The surface this binder covers on the 2'-5' RNA ligase from Azospira is made mostly of loops and strands, with several aromatic side chains and a scattering of acidic ones. The binder is a helical minibinder of 63 residues. All structures and binding effects described here come from a prediction model, and none has been measured at the bench.

Target sequence: MLQATDAFTLACRHDDFSDWHQGRRRYAVWAIAADTPALTAAVDSLKAQLAPWLLPGYRRQPHITVALGGFPAPARQRADDYSPACLAAQVAALERAAPQPFSLELGPCATFASAPYLAVGGDGPSLLQLRQALLDSHPERDDFPYTPHLTLGLYGDTYPLAPMQARLQGLAPEPGLALPVRHLDLMTYAADTIGGPLHTVARFDLQQRRLEAEAQALAGLFTQL

Starting binder: MSRSERIDKAFEELRNIKKYMYSGDPRRVVLFKRARAAALKKYNLPDTPEIEERLERAGLLHD

This is the structural model for those sequences.
Amino acid sequence: MLQATDAFTLACRHDDFSDWHQGRRRYAVWAIAADTPALTAAVDSLKAQLAPWLLPGYRRQPHITVALGGFPAPARQRADDYSPACLAAQVAALERAAPQPFSLELGPCATFASAPYLAVGGDGPSLLQLRQALLDSHPERDDFPYTPHLTLGLYGDTYPLAPMQARLQGLAPEPGLALPVRHLDLMTYAADTIGGPLHTVARFDLQQRRLEAEAQALAGLFTQL
Amino acid sequence: MSRSERIDKAFEELRNIKKYMYSGDPRRVVLFKRARAAALKKYNLPDTPEIEERLERAGLLHD
């Protein structure tokens, strides 16, 4: 529980985040696309209700990030670069883990400092199996907690978190909305654009235990000119 | 407010912000550094090696 005097949202601005990306143009993440018609409708409704507190222009499609990739590059020179060798090691670990399709539940609403979100329930063990396989060769080297979530937007200003949590408590339906998971996607987005769209460049099929990608799109991911 | 009390307040604020951050945000380190700078300024605390050592011991130095 937040103490009322100590916590506020972080105001997100349309900022290119050059201190983060340091000139690298695209960022890659492993995520689950959360795009069923029922989820899309519920997310659109929630975004509309939260719009007064959110940064306008958020264009990311509904998704659940499972693990970070990094800034694609032909070879890893910085700790947060993401090379073909990084991808290959992660895919091999996914194949060895032999995951199966599973189901998640989205809801209720909750909040981070920067963003309100739908919480993720359902088959948590299967989700963590995917994440652990991805982290095996590509650890996230800090102690920020992993909280699986579907982001609803980014806060546009500084608001007290306790009133925001109260506002969120009544918004999402109970029980949560079902999300069948059959693929794990490698997605990219423009690093210099807040809330820009996601582009799937490869999909790991959980049933067939195989990465599906157009070779040209995958090769293009690691070329920066 | 004493220097010790200002440090305690700043660190409590940062621990609460960190609790509401998450590993799935690739900008989390930059966002936390920005929040840290703001908290130090709010409580009139200079960014000295002593303060950075205290932040590190508290798990609040993400560089």

At the start, the binder meets the target mainly through the end of its first helix, the following loop and its second helix. Binder Tyr20 and Tyr22 lie against target Phe112, several binder side chains surround target Phe144, and binder Pro26, Arg27, Val30 and Leu31 together cover target Phe17 and Trp20. Each candidate is built on the running best, initially this design, and compared with it.

Candidate 1 assesses Leu31 to His, in the second helix; the binder is predicted to perform like the running best. Leucine rests on target Phe17, whereas the more polar histidine only grazes it. Elsewhere, binder Tyr22 gains a hydrogen bond to target Thr151 while binder Lys18 and Ser23 lose polar contacts, so gains and losses may cancel. The swap is not kept.

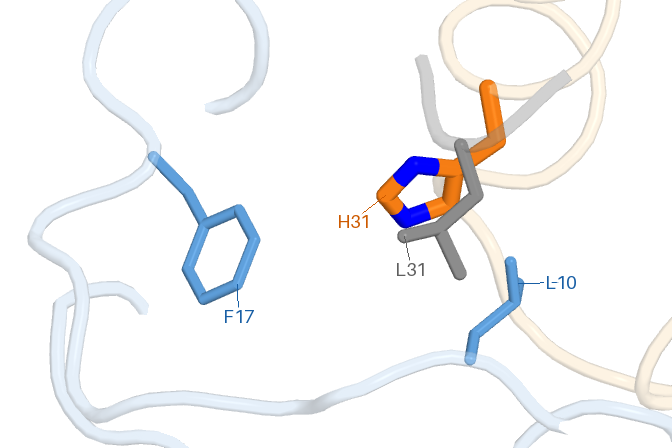
Leu31 to His beside target Leu10 and Phe17, with the old side chain gray, the new one orange and target residues blue. Each close-up shows one of several predicted models, with close polar atoms joined by dashes; the discussion ignores those that don't recur across predictions.

Consider Met21 to Tyr, in the binder's loop, which tends to leave predicted binding alone. Tyrosine keeps methionine's contact with target Phe144 and also reaches target Ala113. Either large side chain seems able to cover the phenylalanine, and the extra contact brings no evident benefit. Met21 stays.

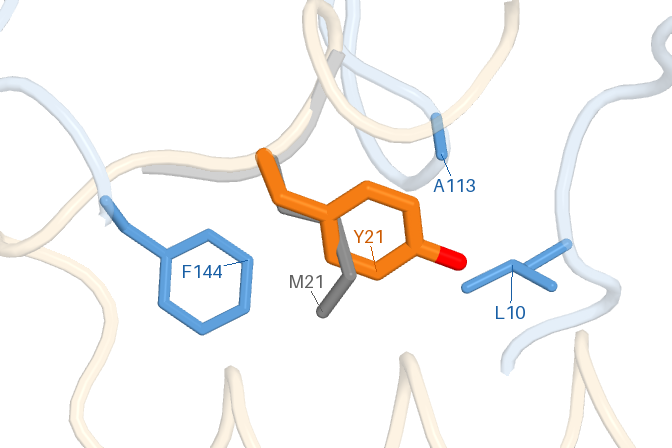
Met21 to Tyr, with target Leu10, Ala113 and Phe144.

With Arg34 to Val, in the second helix, the binder's computed affinity for the target falls. Arginine forms salt bridges with target Asp15 and Asp19 and lies against target Phe17. Valine makes no lasting contact, and binder Val30 also loses touch with target Asp19. A short, uncharged side chain probably cannot engage this acidic patch, and Arg34 is retained.

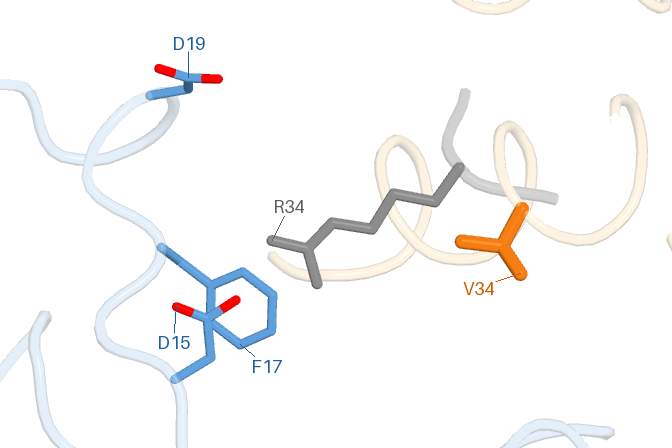
Arg34 to Val, with target Asp15, Phe17 and Asp19.

The modeled complex suggests that Ser23 to Trp, in the binder's loop, loosens binding versus the running best. Serine hydrogen-bonds to target Arg131, and its backbone pairs with that of target Pro145. Tryptophan spreads over target Phe144, Pro145 and Tyr146 but makes neither bond. Its bulk may keep the loop from seating closely, and the swap is dropped.

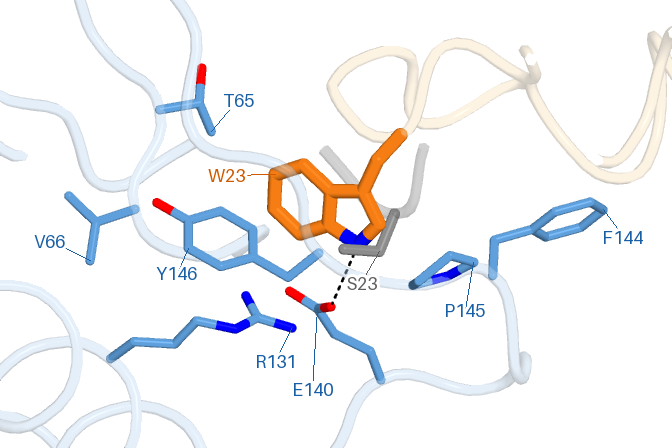
Ser23 to Trp among target residues including Arg131, Phe144, Pro145 and Tyr146.

Candidate 5, Ser23 to Ala: predicted binding holds steady versus the running best. Alanine also gives up the bond to target Arg131, but it preserves the backbone pairing with target Pro145 and touches target Tyr146. The serine hydroxyl therefore looks dispensable, which points to size as tryptophan's problem. With nothing gained, Ser23 remains.

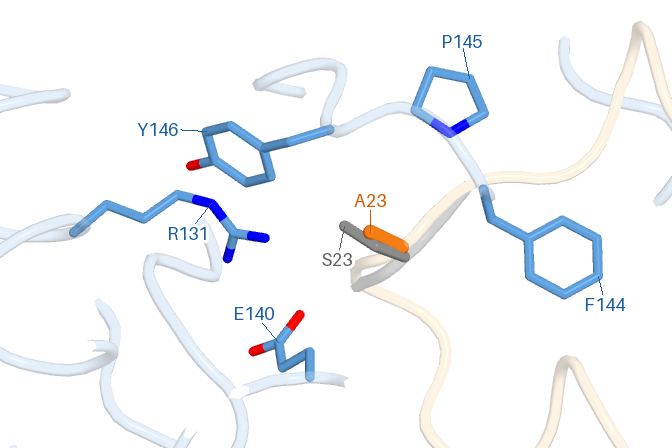
Ser23 to Ala, near target Arg131, Phe144, Pro145 and Tyr146.

Per the model, Lys18 to Arg, in the binder's first helix, probably does not alter affinity. Both side chains form a salt bridge with target Asp143 and lean on target Phe144. One long, positively charged residue appears to stand in for the other, and the lysine is left in place.

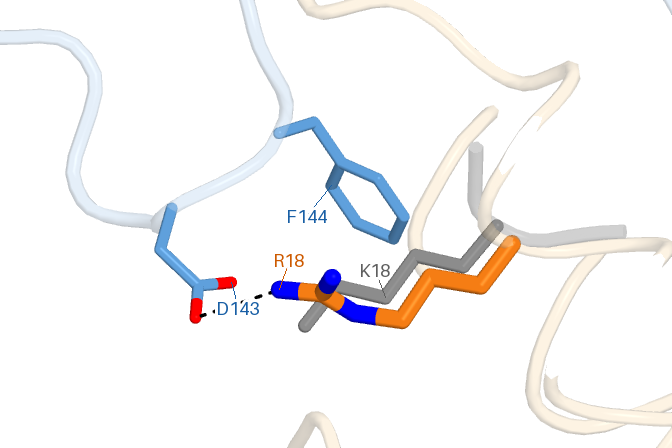
Lys18 to Arg, with target Asp143 and Phe144.

Candidate 7 assesses Ser23 to Pro and Arg27 to Lys in the loop, with Leu31 to Ile and Phe32 to Asp in the second helix; the binder is predicted to underperform the running best by a wide margin. The original residues touch target Phe17, Trp20, Arg131, Phe144 and Pro145, but the variant cannot be placed reliably, so its contacts are unknown. Proline lacks a backbone hydrogen-bond donor, and aspartate puts a charge where a ring met target Phe144. Either could hurt, though no swap is isolated. All four are discarded.

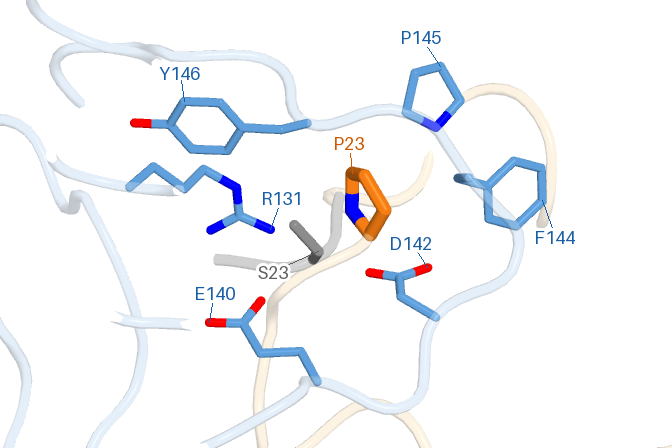
Ser23 to Pro, with target residues including Arg131, Phe144 and Pro145.

Consider Tyr20 to Lys, Met21 to Ser, Ser23 to Glu and Arg28 to Leu, in and around the binder's loop, which together tend to worsen predicted binding. They replace residues that cover target Phe112 and Phe144 and form a salt bridge with target Asp142. The new binding geometry is too uncertain to read. Lost hydrophobic cover is a plausible cause, but blame cannot be divided among the swaps, and none is carried forward.

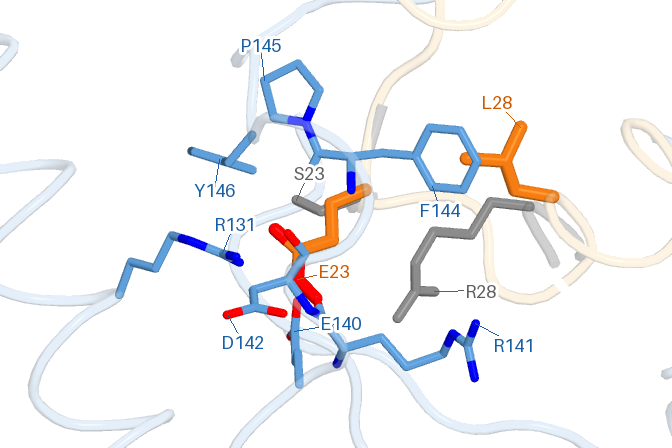
Ser23 to Glu and Arg28 to Leu, near target Arg131, Glu140, Asp142 and Phe144.

When the binder's loop is modified by Tyr22 to Asn, its computed affinity rises. Tyrosine lies against target Phe112 and His149; asparagine keeps the first contact and turns the second into a hydrogen bond. Nearby, binder Ser23 trades its bonds with target Arg131 and Pro145 for one to the backbone of target Thr147, and binder Arg28 gains a salt bridge with target Glu140. A compact amide may suit the histidine better than a large ring does. This candidate becomes the running best.

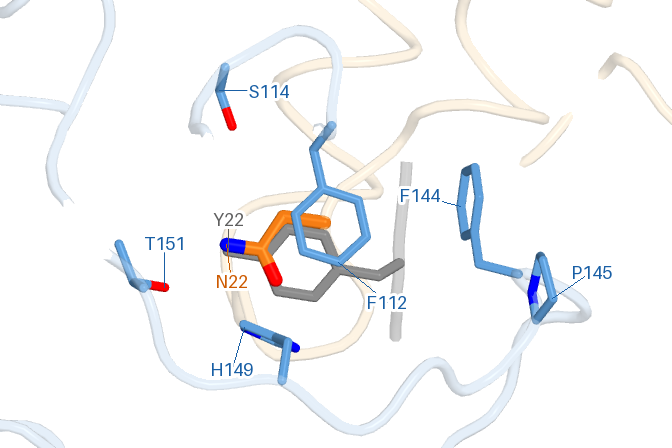
Tyr22 to Asn, with target residues including Phe112, His149 and Thr151.

The modeled complex suggests that Arg27 to Phe, also in the loop, loosens binding. Like arginine, phenylalanine contacts target Phe17 and Trp20, and it adds target Ile194. However, the binder shifts on the target, and the new links from binder Ser23 to target Thr147 and from binder Arg28 to target Glu140 disappear. Those losses may outweigh the local gain in this sequence, so the candidate is set aside.

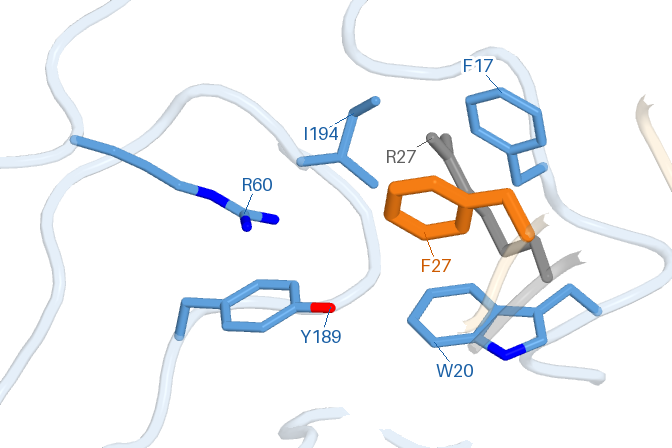
Arg27 to Phe, with target Phe17, Trp20, Arg60, Tyr189 and Ile194.

Candidate 11, Tyr20 to Leu, at the end of the first helix: predicted binding improves over the running best. Leucine retains the packing against target Phe112 and Ala113 and the backbone hydrogen bond with Ala113, while giving up tyrosine's contacts with target Leu161 and Gln165. Binder Val30 moves from target Trp20 to Phe17. A smaller hydrophobic residue may fit more easily, although the contacts do not clearly explain the gain. Leu20 joins Asn22 in the running best.

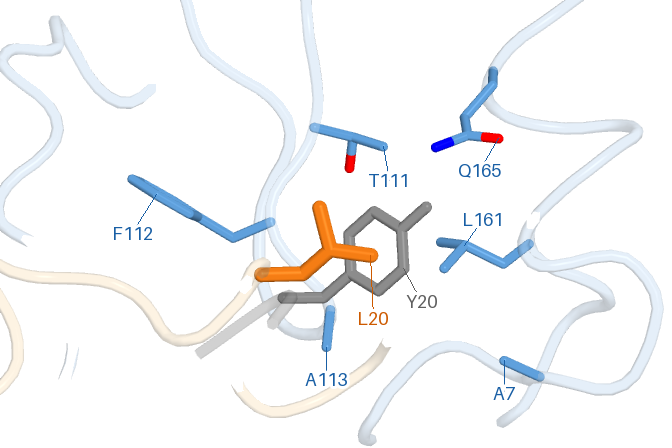
Tyr20 to Leu, near target Phe112, Ala113, Leu161 and Gln165.

Per the model, Arg28 to Phe, at the start of the second helix, probably lowers affinity a great deal. Arginine forms salt bridges with target Glu140 and Asp142; phenylalanine loses both and sits against target Arg141 and Phe144. Binder Lys18 also loses its bridge to target Asp143, and binder Ser23 its contacts with target Tyr146 and Thr147. Lost charge, a rigid ring crowding this target loop, or both could be responsible. The swap is rejected.

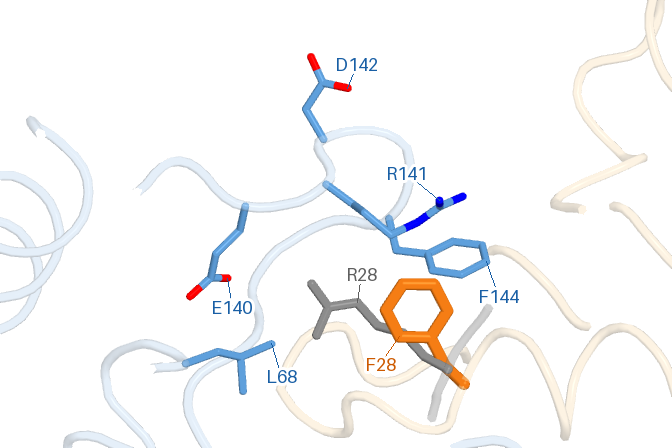
Arg28 to Phe, near target Glu140, Arg141, Asp142 and Phe144.

Candidate 13 assesses Arg27 to Phe, Arg28 to Ala, Arg54 to Met and His62 to Phe together; the binder is predicted to outperform the running best. Binder Phe27 again adds target Ile194 to its contacts with Phe17 and Trp20. Binder Ala28 keeps touching target Phe144 without the salt bridges. Near the binder's C terminus, Phe62 rests on target Asp143 and Phe144, replacing histidine's hydrogen bond to the aspartate. Position 54, in the third helix, has no consistent target contact before or after.

This comparison cannot credit any one swap. It does show that the charge at binder position 28 can be spared in this setting, suggesting that bulk was part of phenylalanine's trouble there. All four swaps are carried forward.

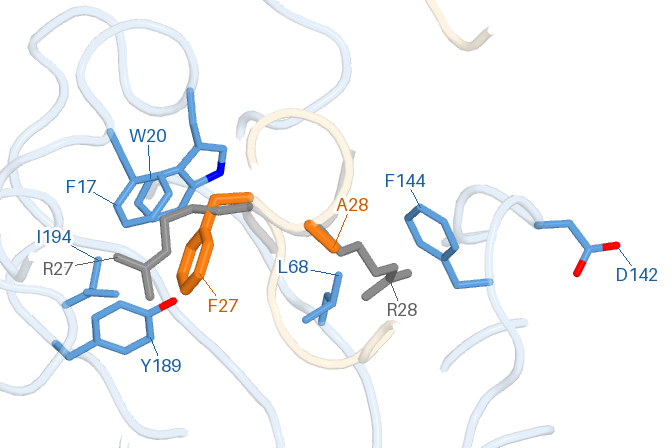
Arg27 to Phe and Arg28 to Ala, near target Phe17, Trp20, Asp142, Phe144 and Ile194.

Consider Val29 to Ala, in the second helix, which tends to leave modeled binding unchanged. Valine only brushes target Arg141, Asp143 and Phe144, and alanine just skims the last of these. There seems to be little packing to lose, and the binder keeps Val29.

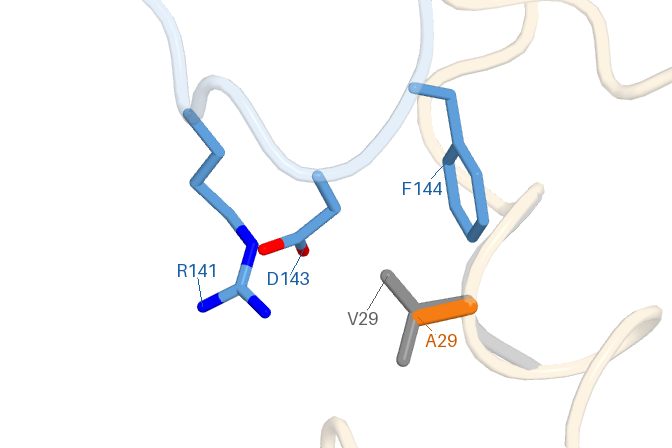
Val29 to Ala, with target Arg141, Asp143 and Phe144.

With Ser23 to Ala, now made in the updated binder loop, expected affinity holds steady. Serine's hydrogen bond to the backbone of target Pro145 goes, while the contact with target Phe144 persists. As before, a small side chain appears to be enough, with or without a hydroxyl. The running best is unchanged.

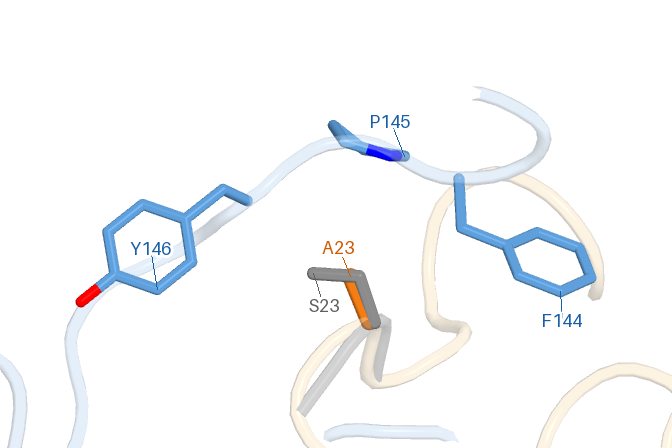
Ser23 to Ala, with target Phe144, Pro145 and Tyr146.

The modeled complex suggests that Ala38 to Lys, farther along the second helix, does not change binding. Alanine has no stable contact with the target, and the longer lysine scarcely reaches target Thr158. The position is probably too peripheral for this swap to matter, and it is not adopted.

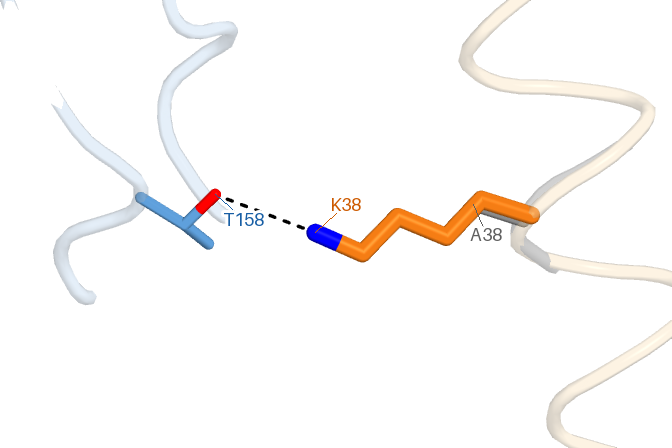
Ala38 to Lys, with target Thr158.

Candidate 17, Phe27 to Arg: predicted binding deteriorates versus the running best. The restored arginine still touches target Phe17 and Trp20, but it loses target Ile194 and brings its positive charge close to target Arg60. Binder Leu31 and Ala35 also lose their respective contacts with target Cys12 and Leu10. This reversal isolates a benefit of Phe27, plausibly from fuller packing and less repulsion. Since the same residue fared worse in candidate 10, its value seems to depend on the surrounding sequence. Phe27 stays.

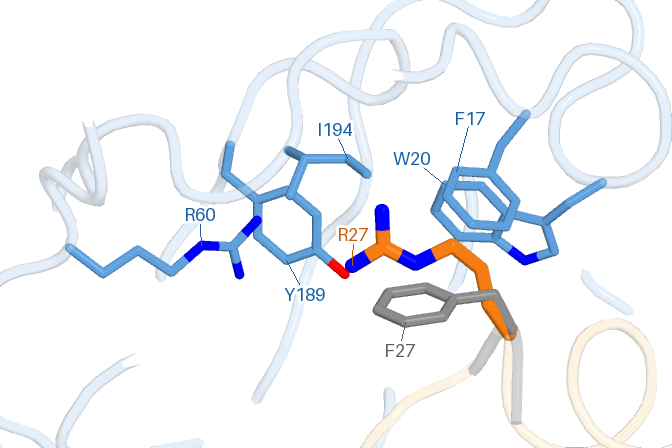
Phe27 to Arg, with target Phe17, Trp20, Arg60, Tyr189 and Ile194.

The best design overall is candidate 13, which is predicted to bind far better than the start and has a confidently modeled interface. It carries Tyr20 to Leu, Tyr22 to Asn, Arg27 to Phe, Arg28 to Ala, Arg54 to Met and His62 to Phe.

Final binder: MSRSERIDKAFEELRNIKKLMNSGDPFAVVLFKRARAAALKKYNLPDTPEIEEMLERAGLLFD

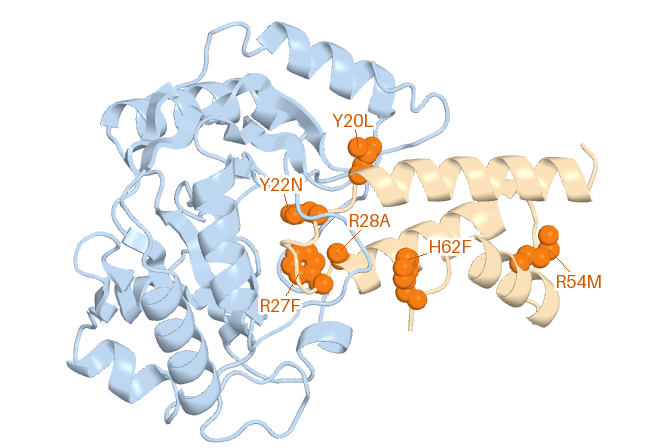
The whole final complex, with the target pale blue, the binder pale orange and side chains that differ from the start as orange spheres.

The predictions favor a binder that covers three aromatic patches on this target. At target Phe112, they favor leucine at binder position 20, with its backbone bonded to target Ala113, and a compact polar residue at 22 that can hydrogen-bond to target His149. Target Phe144 is surrounded by binder positions 18, 21, 23, 28, 32 and 62, with small side chains at 23 and 28 and long or aromatic ones at the rest. At target Phe17 and Trp20, the favored arrangement has binder Pro26, hydrophobic residues at 30 and 31, and phenylalanine at 27, although that ring helps only alongside the later swaps. Binder position 34 is better served by arginine than by valine, probably because it can reach the target's nearby aspartates.

The predictions argue against bulky rings at binder positions 23 and 28, and against combinations that put charged or polar residues in place of the hydrophobic ones at 20, 21 or 32, though those swaps are never tested alone. Added contacts do not by themselves raise predicted affinity, and a swap that fares poorly in one sequence can be worth retrying once its neighbors have changed.